# Fitting a minibinder to a Streptomyces transferase

This site on a Streptomyces transferase poses a mixed chemical problem. Helices, strands and loops present aliphatic and aromatic side chains alongside charged groups and exposed backbone. A binder has to cover the nonpolar surface without stripping water from polar groups that it cannot pair.

Target sequence: MKRSRSVAIRLLTKWRGLQREALTLLSEDQRIHPSAYIHPTAIIGDDVIIGPDVKVHEFTTVRKGSVLCAGAQVGFNCEVTAAFMGEDAVQGHRIGVNRTIIGTRAHLSAKVTVAAINMTTDMRKPDREVIIRTGLGLYRCGTPQFGAVIGDETQTGNNISIGPGVAIGRRCQITSGVAIAIRAIPKDCTVTAPHATEATVRRRRRPFPPNQTIN

Starting binder, 64 residues: MSEELKEYEKAIRELIKKGKYQEALLLAFTMLKDGEFNEFFNEKILEKAERLFEEYLKEVRKRK

Here is the predicted structure of the unmutated complex.
Amino acid sequence: MKRSRSVAIRLLTKWRGLQREALTLLSEDQRIHPSAYIHPTAIIGDDVIIGPDVKVHEFTTVRKGSVLCAGAQVGFNCEVTAAFMGEDAVQGHRIGVNRTIIGTRAHLSAKVTVAAINMTTDMRKPDREVIIRTGLGLYRCGTPQFGAVIGDETQTGNNISIGPGVAIGRRCQITSGVAIAIRAIPKDCTVTAPHATEATVRRRRRPFPPNQTIN
Amino acid sequence: MSEELKEYEKAIRELIKKGKYQEALLLAFTMLKDGEFNEFFNEKILEKAERLFEEYLKEVRKRK
């Protein structure tokens, strides 16, 4: 069969209907596994599926059909919207992901933000399909809003901006301060940015003394 | 990869037979994730995952 260069991302765009039907058939203990820890301040949507041994910590929201597989962890003050987290995947702290697939054992450390709307279009009315460019071809997401695919066992440092339309391969290491937009990164890569994160320290100028009547 | 797909299918069917429906569902989502990414959106994996999802729904409906 001849392969099309366009593929819809089924977890995030087409399978919501199937998931919604599955949700009407699952008991509450099958929707949110009883072994999961969910802090009382977390907000869990009624269409979310949470597997065994998952931990969801303070002030985190998990919404819009998100799926958290066994052992996944979402730390303090995260947003998980329309996203899939593979087994033992980790979102550390103050992370926001939207319309994103996070692979098995992937680890997002802290302050990672995944954008889902291409800022070069009218963001009030996004109508241009997100396209992921890879070395194997163009993959159409079938939607004007798509964040990223983050491969299994990929790990990140802090303060990272991703998307829209990013595919990151398996076992990548993304150093702190990196911004990645609209591209694919092959498996087994280290992604770095210039050392813009090192501080330059300089003594402040002293203000003028208010006056001198003494002294 | 086709041997991995057969292992997924076998495991999902066994979980359904044991009434472990959330586990079967999560494994089907994992299979779909592998089709979306590991094969660069492999249509054959996606079609198999969708068929297994439909079988899952039929089996759960029988228990209602």

All structures and binding effects described here were predicted computationally, and none was measured. Each variant was made from the best design so far, called the template. Target residues are labelled as such, and all others belong to the binder.

The starting design engaged the target mainly through helices 2 and 3. On helix 2, Q22 hydrogen-bonded to target backbone, F29 lay against target Q19, V67 and F84, and K33 formed a salt bridge with target D152. Helix 3 ran along the target from R10 to L25.

## Q22->N and L26->E

With Q22->N and L26->E, both in helix 2, the design was far less likely to bind, by the model. Q22 had hydrogen-bonded to the backbone of target Q30, R31 and I50, while L26 had grazed a largely nonpolar patch including target I49, V67 and C69. The variant could not be placed reliably. A carboxylate facing that patch may have been costly, though the pairing left the cause open. The starting design remained the template.

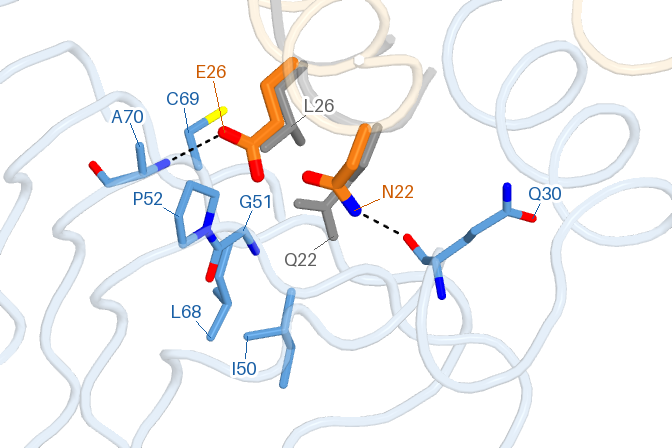
Q22->N and L26->E near target Q30, I50, G51 and C69, with old side chains gray, new ones orange and target residues blue. Here and below, any dashes link polar atoms that lie close in one sampled model; the description keeps to bonds found in a majority of the models.

## K17->E and E36->M

The model rated K17->E plus E36->M more likely to bind. Position 17, in helix 1, had no lasting target contact in either form. In helix 2, E36 had only brushed target A8, I9 and L11, whereas methionine packed against target L11 and I101. F29 also gained target W15, and F37 gained target I150. Replacing a charge with a flexible hydrophobe plausibly suited these surroundings, although its effect was not isolated. Both changes entered the template.

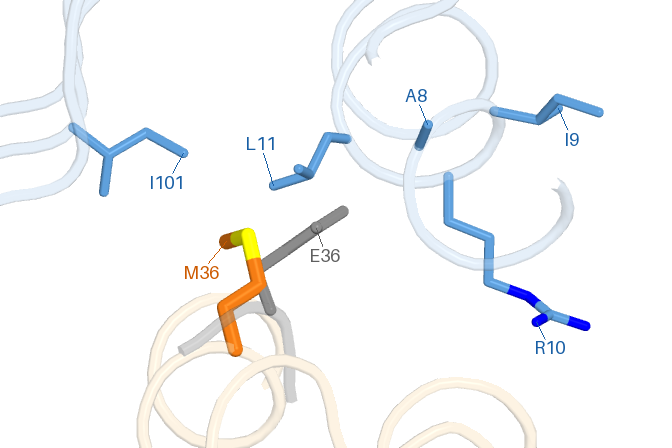
E36->M beside target A8, I9, L11 and I101.

## L46->W and R61->F

Putting L46->W and R61->F into helix 3 made binding less likely in the model, and neither was kept. Position 46 held no steady contact before or after, and phenylalanine at 61 rested on target L25 as arginine had. The aromatic rings found no new partners, but the contacts did not explain the decline.

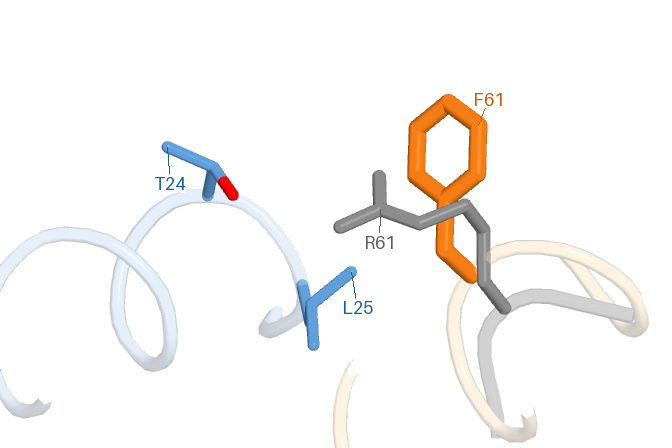
R61->F next to target T24 and L25.

## E23->D and F29->E

The helix 2 pair E23->D and F29->E was predicted to be far less likely to bind and was discarded. E23 had no consistent partner in this template, but F29 sat among target W15, Q19, V67 and F84. No dependable bound arrangement emerged for the variant. The likelier cause was F29->E, since glutamate is expensive to desolvate and cannot replace a ring's broad packing surface.

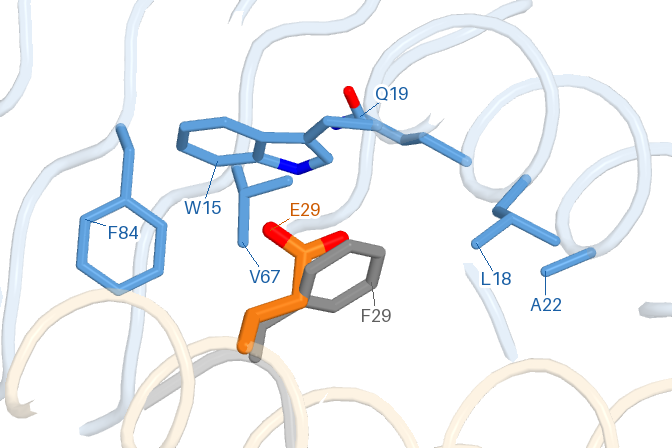
F29->E among target W15, Q19, V67 and F84.

## E4->D and F29->T

E4->D with F29->T left the design less likely to bind, by the model. Position 4, in helix 1, stayed out of the interface. Threonine at 29 only skimmed target W15, V67, C69 and F84, although binder L25 picked up target I49. A short, partly polar side chain probably underfilled the space that phenylalanine had occupied. The template stood.

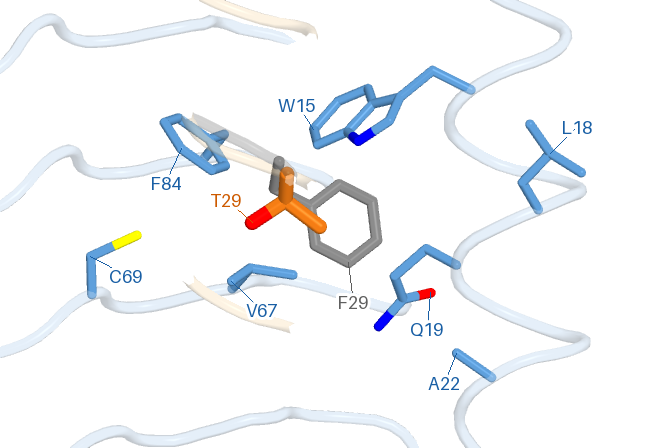
F29->T with target W15, V67, C69 and F84.

## E47->W and L57->W

Binding became less likely, according to the model, with E47->W and L57->W in helix 3. Position 47 remained in only glancing contact with target R10. W57 kept leucine's packing on target E21 and A22 and added target L25. Elsewhere, E43 gained a salt bridge with target R5, while F40 lost target G169. The added contacts may not have repaid the cost of accommodating bulky indoles, and both changes were dropped.

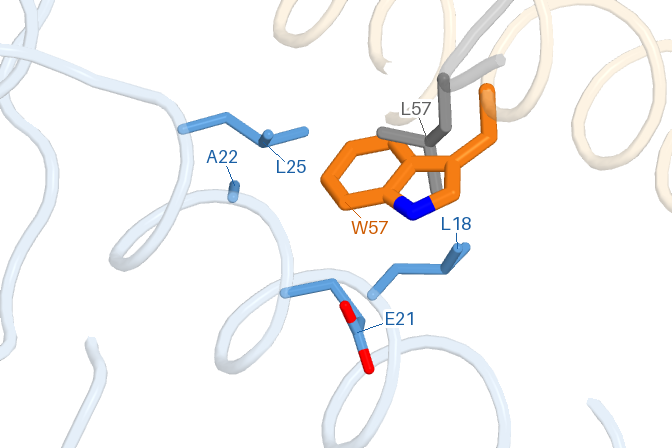
L57->W against target E21, A22 and L25.

## F40->M and F41->L

The variant carrying F40->M and F41->L was about as likely to bind as the template, by the model, and was not adopted. Both positions lay in the loop between helices 2 and 3. F40 had packed against target A167, G169 and P186, whereas methionine merely grazed target L136. L41 kept target Y139 but lost target I132. M36 gained target W15, and K33 lost its hydrogen bond to target T104. The even outcome suggested that the loop's aromatic packing was dispensable.

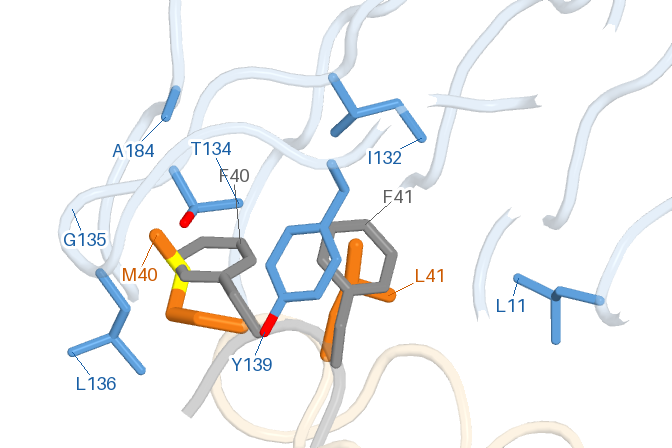
F40->M and F41->L near target I132, L136 and Y139.

## L25->Y and E39->K

L25->Y together with E39->K made the design far less likely to bind in the model. On helix 2, leucine had lain against target A22 and L26. Tyrosine kept the former, left the latter, reached target I49 and hydrogen-bonded to target Q19. Meanwhile F29 lost target Q19, so the larger ring may have disturbed its neighbour. In the loop, K39 gave up a faint contact with target L136, and F40 came away from target A167 and G169. Either change could have been responsible, and neither was retained.

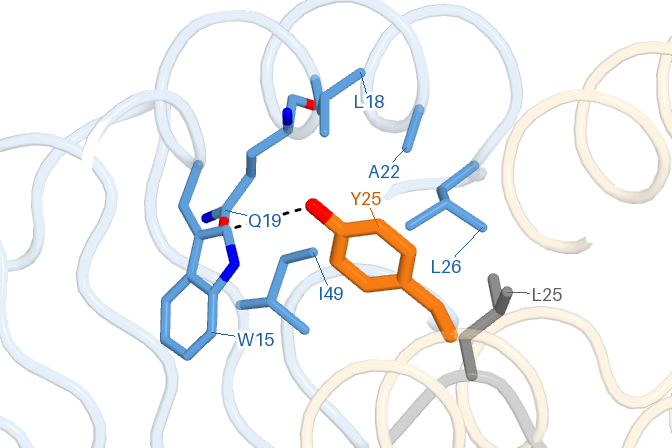
L25->Y among target Q19, A22, L26 and I49.

## E4->K and Q22->N

By the model, E4->K with Q22->N was more likely to bind. Position 4 still had no stable contact. The shorter amide at 22 kept hydrogen bonds to the backbone of target Q30 and I50, lost the one to target R31, and packed against target H33. Nearby, E23 gained a hydrogen bond and packing with target H33, and L26 settled onto target I49. F37 lost target I150, and F40 lost target A167 and G169.

Asparagine may have let this end of helix 2 sit more snugly. Its presence in an improved design also pointed to L26->E as the likelier problem in the first variant. E4->K and Q22->N were carried forward.

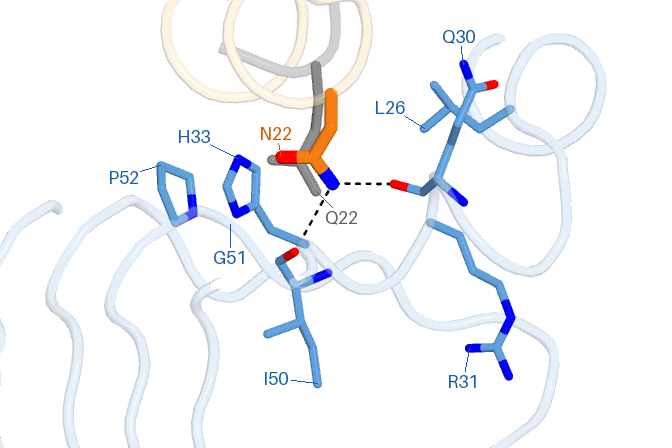
Q22->N beside target Q30, R31, H33 and I50.

## L26->A and E47->N

Combining L26->A and E47->N gave a design far less likely to bind, by the model. Leucine had covered target I49 and G51, while alanine scarcely reached target C69. N47 gained a hydrogen bond to target R10, and N22 added packing on target Q30. Lost nonpolar coverage at 26 was the most plausible explanation, consistent with the earlier glutamate variant. The template was unchanged.

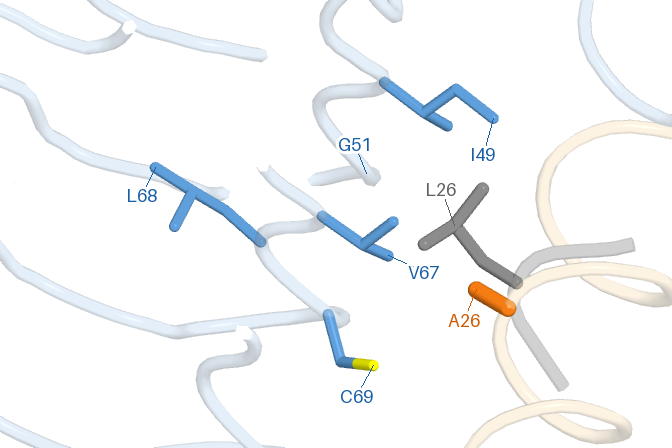
L26->A facing target I49, G51 and C69.

## K33->R and E50->D

The model judged K33->R with E50->D far less likely to bind, and the pair was set aside. On helix 2, arginine preserved lysine's hydrogen bond to target T104 and salt bridge with target D152, and added packing on target F84 and I101. On helix 3, E50 had bridged target R10 and K14, but aspartate reached only the lysine. E43 gained packing on target R5. The shorter acid or the bulkier base could have been at fault, though the contacts hardly accounted for so large a drop.

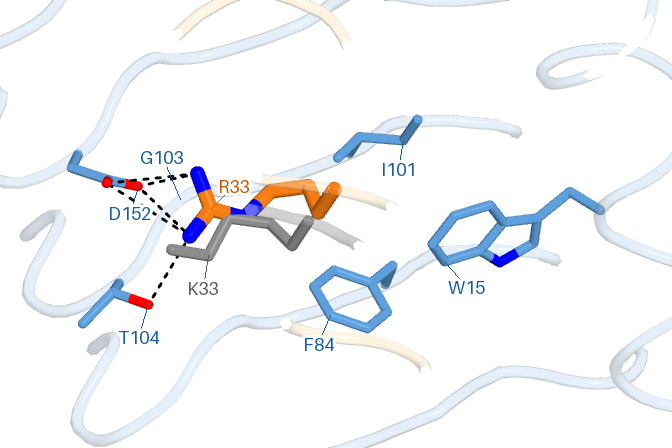
K33->R near target F84, I101, T104 and D152.

## L32->I and F40->Y

After L32->I and F40->Y, binding was predicted to be less likely. On helix 2, position 32 switched from target W15 to target L11, while loop position 40 traded a marginal contact with target L136 for one with target R170. N22 gained target Q30 packing, and M36 gained target L12. Isoleucine branches closer to the backbone than leucine and may have fitted the tryptophan less well. Neither change was kept.

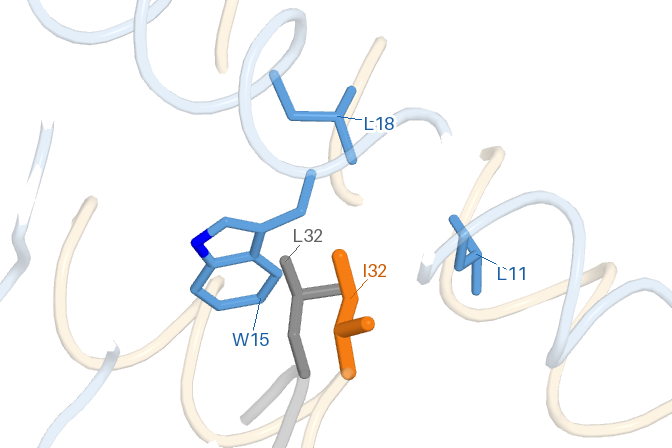
L32->I beside target L11, W15 and L18.

## E23->K and L57->F

E23->K plus L57->F came out less likely to bind in the model. Lysine at 23 stayed against target P52 but lost the hydrogen bond and packing with target H33. F57 added target L18 to leucine's contacts with target E21, A22 and L25. Packing also shifted elsewhere: binder L25 moved from target L26 to target I49, binder L26 lost target I49, L46 lost target V7, and F37 regained target I150. Either the lost histidine contact or a shift forced by the ring could explain the result. The template stayed as it was.

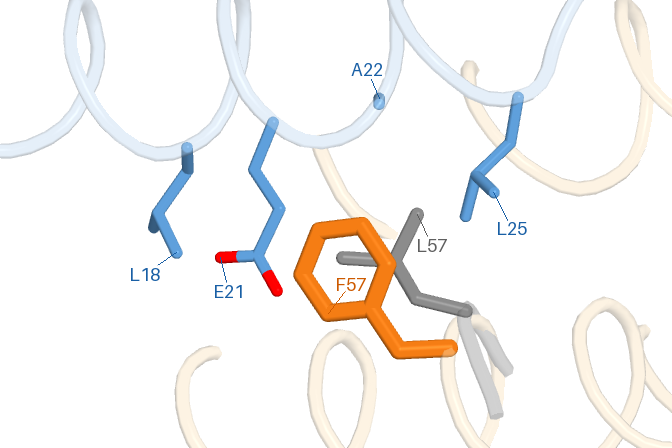
L57->F against target L18, E21, A22 and L25.

## E9->K and F40->A

With E9->K and F40->A, the design was more likely to bind, by the model. Position 9, in helix 1, made no steady contact either way. F40 had by now only brushed target L136, and alanine had no regular partner, while M36 and F37 both gained packing on target L12. Removing an underused ring may have helped helix 2 settle, although a longer-range effect of the charge reversal could not be excluded. Both changes joined the template.

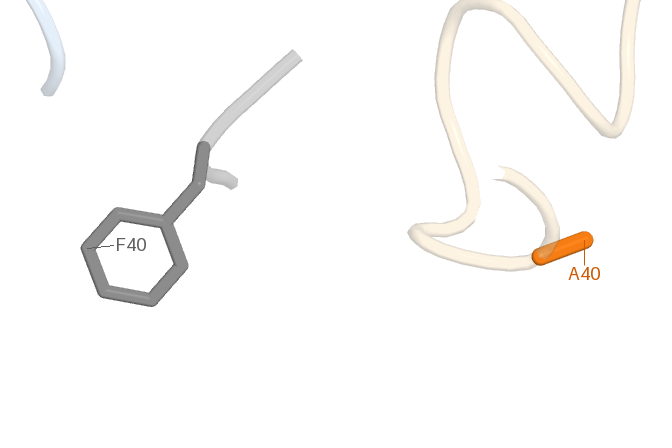
F40->A with the old binder laid onto the new pose, and no target residue close enough to draw.

## F29->M and L32->K

F29->M paired with L32->K was far less likely to bind, the model indicated, and was rejected. F29 had nestled among target W15, L18, Q19, A22 and F84, with L32 against target L11 and W15. The variant yielded no trustworthy placement. Losing the ring while introducing a charge beside it probably disrupted this hydrophobic cluster, but the two effects could not be separated.

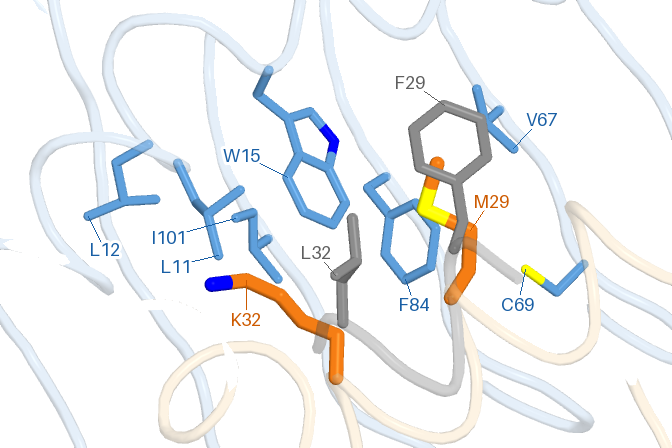
F29->M and L32->K, with the variant laid onto the earlier design's pose, near target L11, W15, V67 and F84.

## The resulting design and what the target wants

The best design carried E4->K, E9->K, K17->E, Q22->N, E36->M and F40->A. By the model, it was far more likely to bind than the start, and its interface was predicted with confidence.

Final sequence: MSEKLKEYKKAIRELIEKGKYNEALLLAFTMLKDGMFNEAFNEKILEKAERLFEEYLKEVRKRK

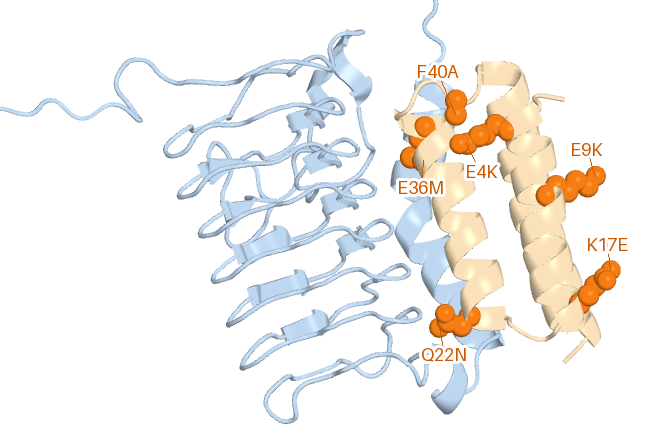
The whole final complex, with the target pale blue, the binder pale orange and side chains that differ from the start as orange spheres.

Because changes came in pairs, preferences at single positions are inferences. The predictions favor a hydrophobic face on helix 2: phenylalanine at 29 against target W15 and F84, leucines at 25, 26 and 32, and M36 and F37 around target L12. Variants that put charges on this face, shrank 26 or 29, or enlarged 25 all fared worse.

Around that face, the predictions favor polar side chains of suitable reach: N22 for the backbone of target Q30 and I50, E23 for target H33, K33 for target T104 and D152, and E50 for target R10 and K14. Preserving charge alone did not make a substitution safe. Along helix 3, they favor leucine at 57 and avoiding added aromatics at 46, 47, 57 and 61, while loop position 40 can be as small as alanine.